A minibinder against a bacterial amidase

Our target is a bacterial amidase, or possibly one domain of it. The site is made mostly of loops, with a few helix residues and a tyrosine from a strand. Its partner is a helical minibinder of 87 residues.

The target sequence is: MQTIAYNRDAAVAYAKKWAFHRNPRYYNFDKVGGDCTNFVSQCIYAGCHVMNYTKDTGWYYSSPSNRAAGWSGVPYLYQFLISNRGIGPYASEVPQSMAEPGDIIQLGRYNGVWYHSLLITEKTDLDLLIATHTQDASGRPLSDYIRDQTRFLHIEGARQ

The starting binder is: DNSPYSMRKLVKNFKKMSKKEVKKHLLKYFRREAKKMPGVDPDKVEKYVSENFDAHYELIKLHVDRGKKDTTFLEQFFEETIENVAQ

A model of the two together, with the target as the first chain:
């Protein structure tokens, strides 16, 4: 098992390309609560091209009915990225100051519900600009979001 | 969850239910779950799900057709739906 670099430019390019469209290779979750994590997973995949096919607990998409919870669910993506010691991308939770383009932001409530995933497209002196689905955004500042909690997932790389 | 309108009961009985029966069950499920959440308007959630029922039905059907009996993923996903509608 070999560690490879996460291509942040490729992830950001994918995010900008698809922020206001839906890639037809993937199911569109817009009408079932939102497409944000599915979109973010596609961005990460563009940066590493490696899925983890561990049944149920991995991070993969083969079809709408054959995908991991980690591919499309906010807390499941977090759990996969933070705990992954195997194939695919992996991440550390970091302070905002250490987050970079291609990294993931998640928004939560104080009651412990995490409900939104965002991809960082640009870091400015005072803010992070993001792309996401539902509501679709590209270049929207993190500071525009009302939220109780925020966490930053720094993708360290991927394994193949 | 032992509710007569739980996701577990919906998935268990799905193949024996008409689409109209699934809709009735699902709307009651969402209303019940929305009532548990402070500051969430259950009428707004129910309206959203009713207007987007076909998409919700398709997702549940895909889950059932794959033979999955564990409803945790659907419940978590629909909790996210409620939060997003409430914004």
């Amino acid at each position: 098992m070999q560690t490879i670099a996460y291509n942040r430019d490729a992830a950001v390019a994918y995010a900008k390309k698809w922020a206001f469209h839906r890639n037809p290779r993937y199911y569109n979750f817009d009408k079932v609560g939102g497409d944000c994590t599915n979109f973010v997973s596609q961005c990460i995949y563009a940066g590493c091209h490696v899925m983890n096919y561990t049944k149920d607990t991995g991070w993969y998409y083969s079809s709408p009915s054959n995908r991991a919870a980690g591919w499309s669910g906010v807390p499941y993506l977090y759990q996969f990225l933070i705990s992954n010691r195997g194939i695919g991308p992996y991440a550390s939770e970091v302070p905002q100051s250490m987050a970079e383009p291609g990294d993931i932001i998640q928004l939560g409530r104080y009651n412990g519900v995490w409900y939104h995933s965002l991809l960082i497209t640009e870091k400015t002196d005072l803010d992070l600009l993001i792309a996401t689905h539902t509501q679709d955004a590209s270049g929207r500042p993190l500071s525009d979001y009302i939220r109780d909690q925020t966490r930053f997932l720094h993708i360290e790389g991927a394994r193949q | 969850d032992n509710s007569p309108y739980s996701m577990r009961k919906l998935v268990k009985n799905f193949k024996k239910m008409s689409k109209k029966e699934v809709k009735k069950h699902l709307l009651k499920y969402f209303r019940r779950e929305a009532k548990k959440m402070p500051g969430v308007d259950p009428d707004k959630v129910e309206k959203y799900v009713s207007e987007n029922f076909d998409a919700h039905y398709e997702l549940i059907k895909l889950h059932v057709d794959r033979g999955k009996k564990d409803t945790t993923f659907l419940e978590q996903f629909f909790e996210e739906t409620i939060e997003n509608v409430a914004q």

All structures here are computed, and so is every judgment that a mutation strengthens, weakens or preserves binding; nothing is measured. Mutations are always in the binder, and each variant is built on, and compared with, the best design so far.

We begin with F73L, and predicted affinity rises sharply. The starting design has no reliable placement on the target, whereas this variant settles with L73, in helix 4, against target R67 and A69. Leucine is still hydrophobic, but probably fits here more easily than a rigid aromatic ring. We carry F73L forward.

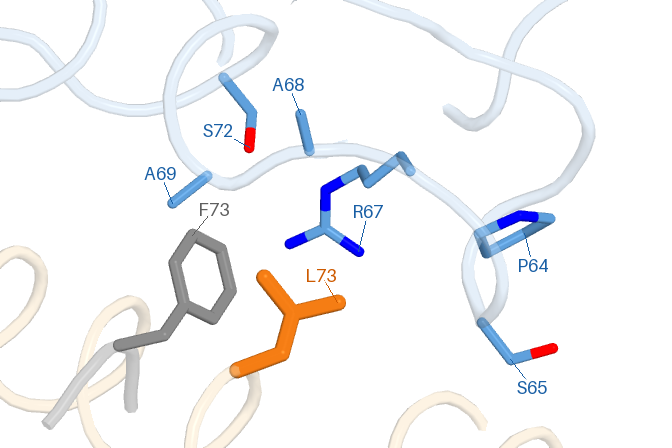
F73L beside target R67 and A69, with the old side chain gray, the new one orange and target residues blue. Throughout, dashed lines are the polar contacts of just the one model drawn; the description keeps to bonds found in a majority of the models.

With L62I+Q76Y, predicted affinity falls steeply. Beforehand, L62 in helix 3 rests on target Y27 and P64, and Q76 in helix 4 lies against target Y76. Afterwards, the binder's position is uncertain. Either the altered branching or the added ring could spoil the fit, and we cannot separate them. Neither is kept.

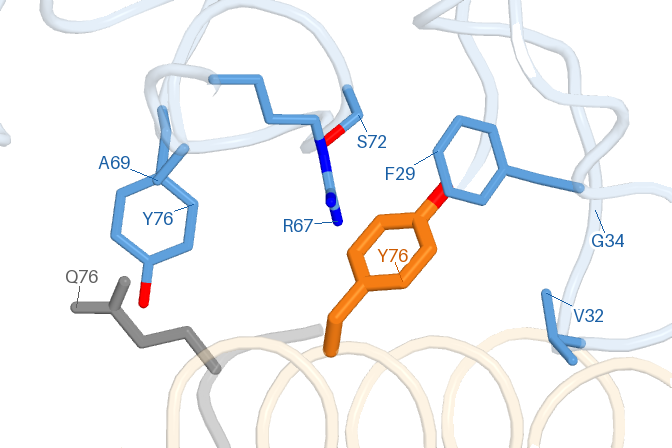
Binder Q76Y, overlaid on the earlier design's pose, near target S72 and Y76.

H56N is predicted to diminish binding greatly. The histidine, in helix 3, leans on target V32, and with asparagine no dependable complex emerges. A smaller, polar amide may cover that valine less well than a flat ring does. Histidine stays.

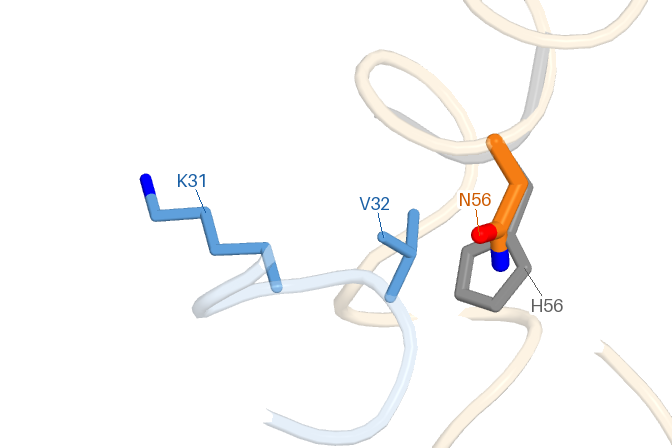
H56N, overlaid on the earlier pose, beside target K31 and V32.

Next, M7Q+L73V brings a large fall in predicted affinity. M7, in helix 1, has no consistent contact with the target, while L73 meets target R67 and A69. The variant cannot be placed with confidence. Valine may be too short to reach, although losing methionine could also disturb the binder's fold. We drop both mutations.

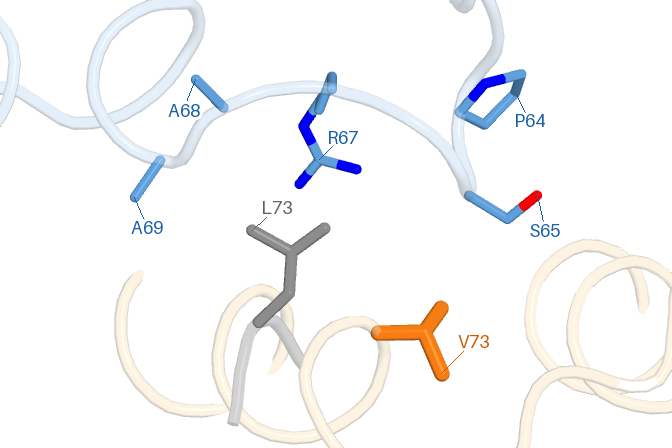
L73V, overlaid on the earlier pose, near target R67 and A69.

E83I is predicted to boost binding. This helix 4 position touches target V113 both before and after, but isoleucine offers the valine a nonpolar partner, plausibly a better match than charged glutamate. Elsewhere, binder E58 gains packing and a hydrogen bond with target Y27. E83I joins the best design so far.

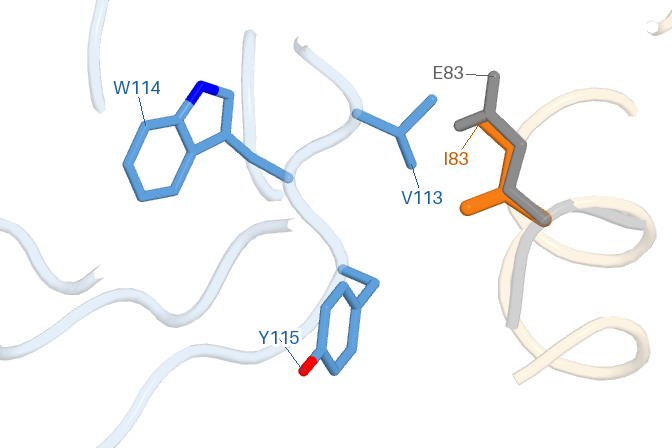
E83I with target V113, W114 and Y115.

For A55M, predicted affinity falls a long way. The alanine, in helix 3, sits against target K31, and methionine leaves the binding arrangement unresolved. There may be room for little more than a methyl group, so alanine remains.

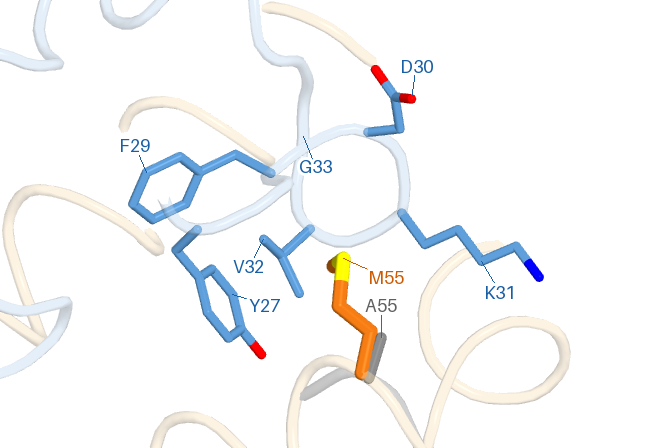
A55M, overlaid on the earlier pose, near target D30, K31 and V32.

H63S is predicted to diminish binding severely. Histidine reaches from helix 3 to target S65, while the serine variant finds no convincing placement. The shorter side chain perhaps cannot span that gap. We retain H63.

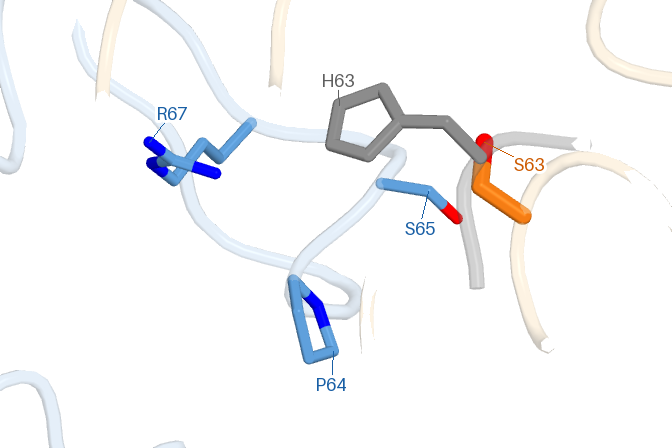
H63S, overlaid on the earlier pose, with target P64, S65 and R67.

Now L73F restores the starting residue, and predicted affinity falls sharply. Both side chains contact target R67 and A69, so the contacts alone do not explain the loss. Still, this agrees with our first comparison and suggests that leucine's shape matters. Leucine stays.

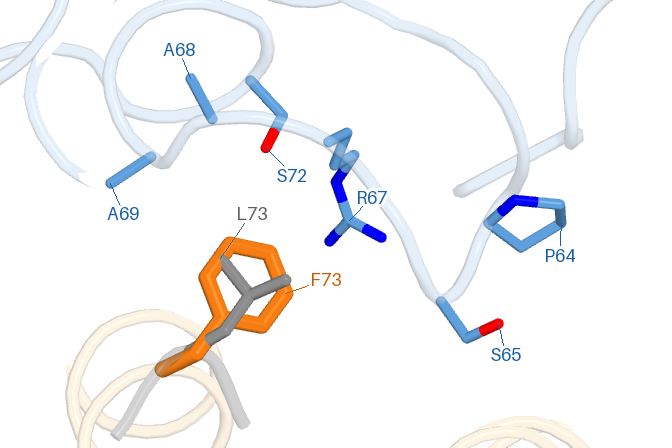
L73F beside target R67, A68 and A69.

A steep fall in predicted affinity follows L62P. Leucine lies against target Y27 and P64, but with proline there is no trustworthy model of the complex. Proline lacks the backbone NH that a helix uses for hydrogen bonding, so it may distort helix 3 as well as remove packing. We leave it behind.

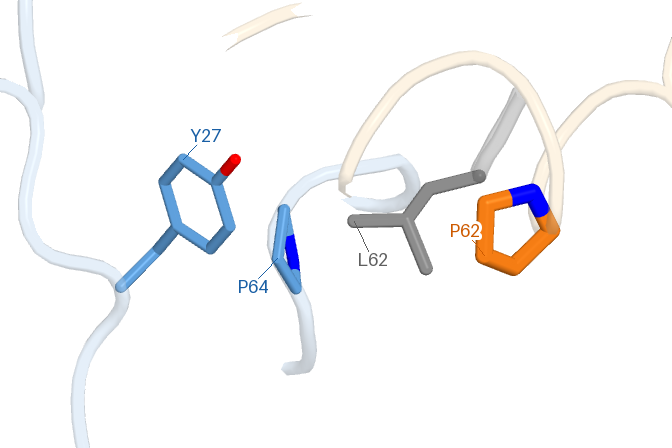
L62P, overlaid on the earlier pose, with target Y27 and P64.

Together, R66A+F77K are predicted to boost binding. In helix 3, R66 lies against target S65 and N66, whereas alanine only grazes S65. In helix 4, lysine keeps phenylalanine's contacts with target F29 and V32, adds G33, and hydrogen bonds to the backbone of target G34 and S72. Lysine seems suited to this spot, with a hydrocarbon stem for packing and an amine for backbone oxygens.

The neighbors shift too. Binder F78 now touches target V32, and binder E80 touches target G33. Binder T81 moves its hydrogen bond from the backbone of target V32 to that of G33, which binder Y48 releases. Neither mutation can be credited alone, and both go forward.

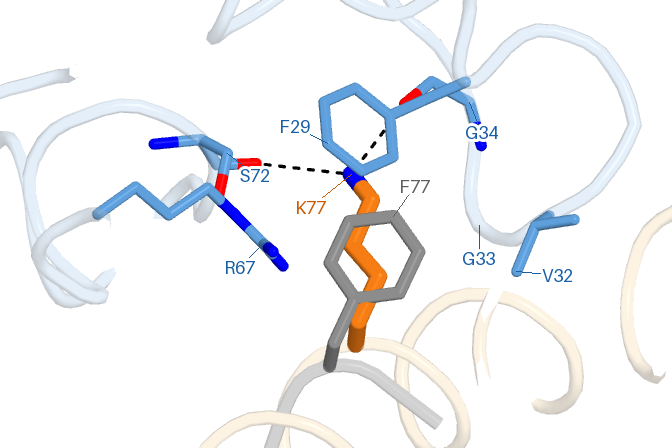
F77K among target F29, V32, G33, G34 and S72.

K68D leaves predicted affinity about the same. The lysine, in a binder loop, touches target S65 and hydrogen bonds to its backbone, while aspartate hardly reaches it. Binder H63 regains contact with that serine, which may compensate. With no clear gain, we keep K68.

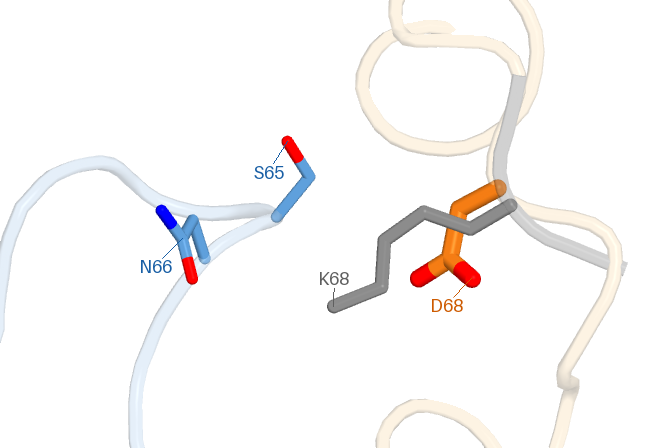
K68D next to target S65 and N66.

With K77H, predicted binding is essentially unchanged. Histidine still meets target F29, but trades lysine's other contacts for hydrogen bonds to target R67 and the V32 backbone. Nearby, binder Y48 regains its bond to target G33, binder L59 and E80 change packing partners, and binder F78 loses target V32. One polar network appears to substitute for another. Lysine remains.

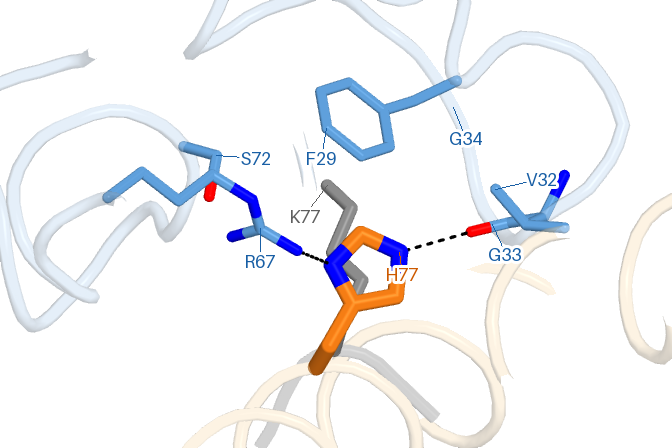
K77H with target F29, V32 and R67.

Predicted affinity falls with T81Y. Threonine, in helix 4, hydrogen bonds to the backbone of target G33; tyrosine instead spreads over target K31, V32 and G33. Binder Y48 also loses its bond to the target K31 backbone, and binder F78 and E80 lose packing, though L59 gains some. The ring's added surface apparently does not repay the lost hydrogen bonds. We keep threonine.

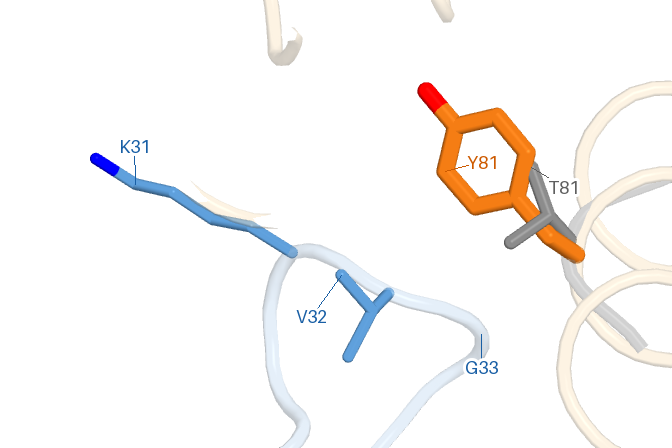
T81Y beside target K31, V32 and G33.

K77N makes little difference to predicted affinity. Like histidine, asparagine touches target F29 and hydrogen bonds to target R67 and the V32 backbone, replacing lysine's bonds to target G34 and S72. The position seems to accept quite different polar side chains. The best design so far retains lysine.

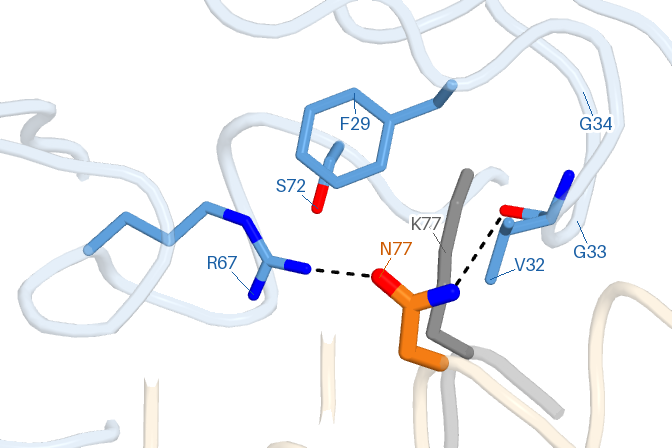
K77N with target F29, V32 and R67.

The pair A55K+K77N is predicted to diminish binding drastically. Where A55 met target K31 and K77 met the loop around target G33, we now have no reliable arrangement to inspect. Since K77N alone is tolerated, A55K is the likely cause. Like methionine, lysine may be too long here, and it would also bring a positive charge close to target K31. Neither mutation is kept.

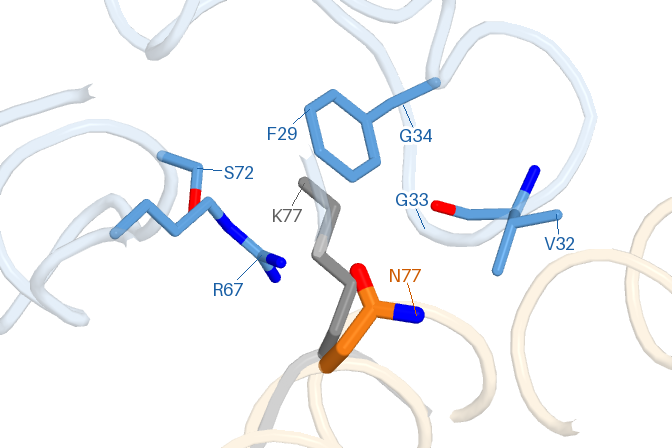
K77N, overlaid on the earlier pose, near target F29, V32 and G33.

With A86Q, predicted affinity holds roughly steady. At this end of helix 4, either residue only brushes target R109, which may be why the exchange matters little. Binder E80 loses its contact with target G73 at no evident cost. Alanine stays.

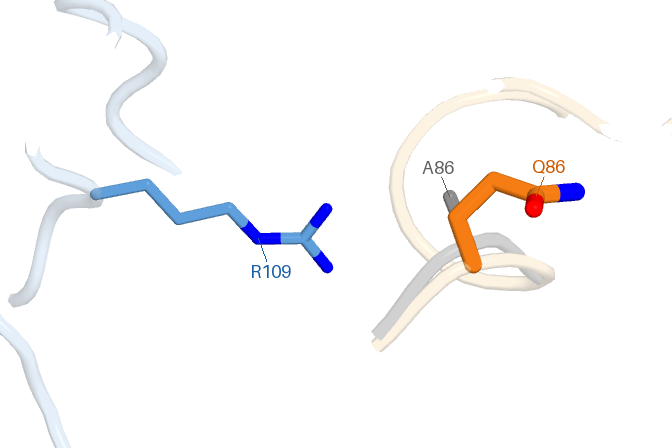
A86Q near target R109.

The best design overall is therefore R66A+F73L+F77K+E83I, with a confidently modelled interface and predicted binding far stronger than that of the start.

Its sequence is: DNSPYSMRKLVKNFKKMSKKEVKKHLLKYFRREAKKMPGVDPDKVEKYVSENFDAHYELIKLHVDAGKKDTTLLEQKFEETIINVAQ

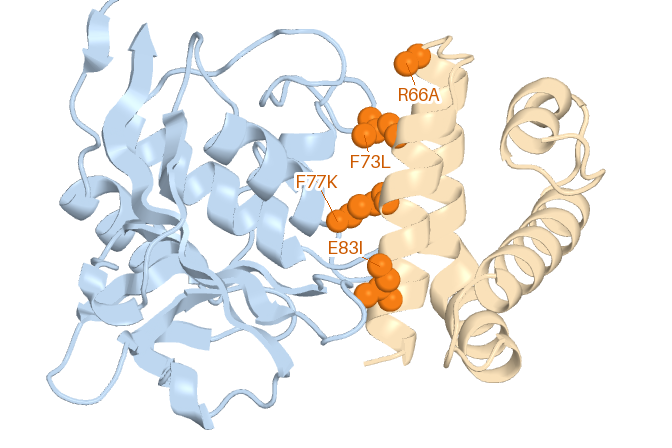
The final complex, with the target pale blue, the binder pale orange and side chains that differ from the start as orange spheres.

So what does this target want from a binder? The predictions favor an interface carried by helices 3 and 4. On helix 3, they favor a small alanine at 55 against target K31, histidine at 56 against target V32, and leucine at 62 against target Y27 and P64. Histidine is also preferred to serine at 63, near target S65.

On helix 4, they favor leucine at 73 against target R67 and A69, and a nonpolar isoleucine at 83 against target V113 and Y115. Between these, they favor hydrogen bonds to the target's backbone, from threonine at 81 and from lysine, histidine or asparagine at 77. Binder positions 68 and 86 tolerate the replacements tried.

The predictions argue against long side chains at binder position 55, asparagine at 56, proline at 62, phenylalanine and possibly valine at 73, and tyrosine at 81. In short, they favor closely sized packing residues, with polar side chains where the target's backbone offers hydrogen bonds.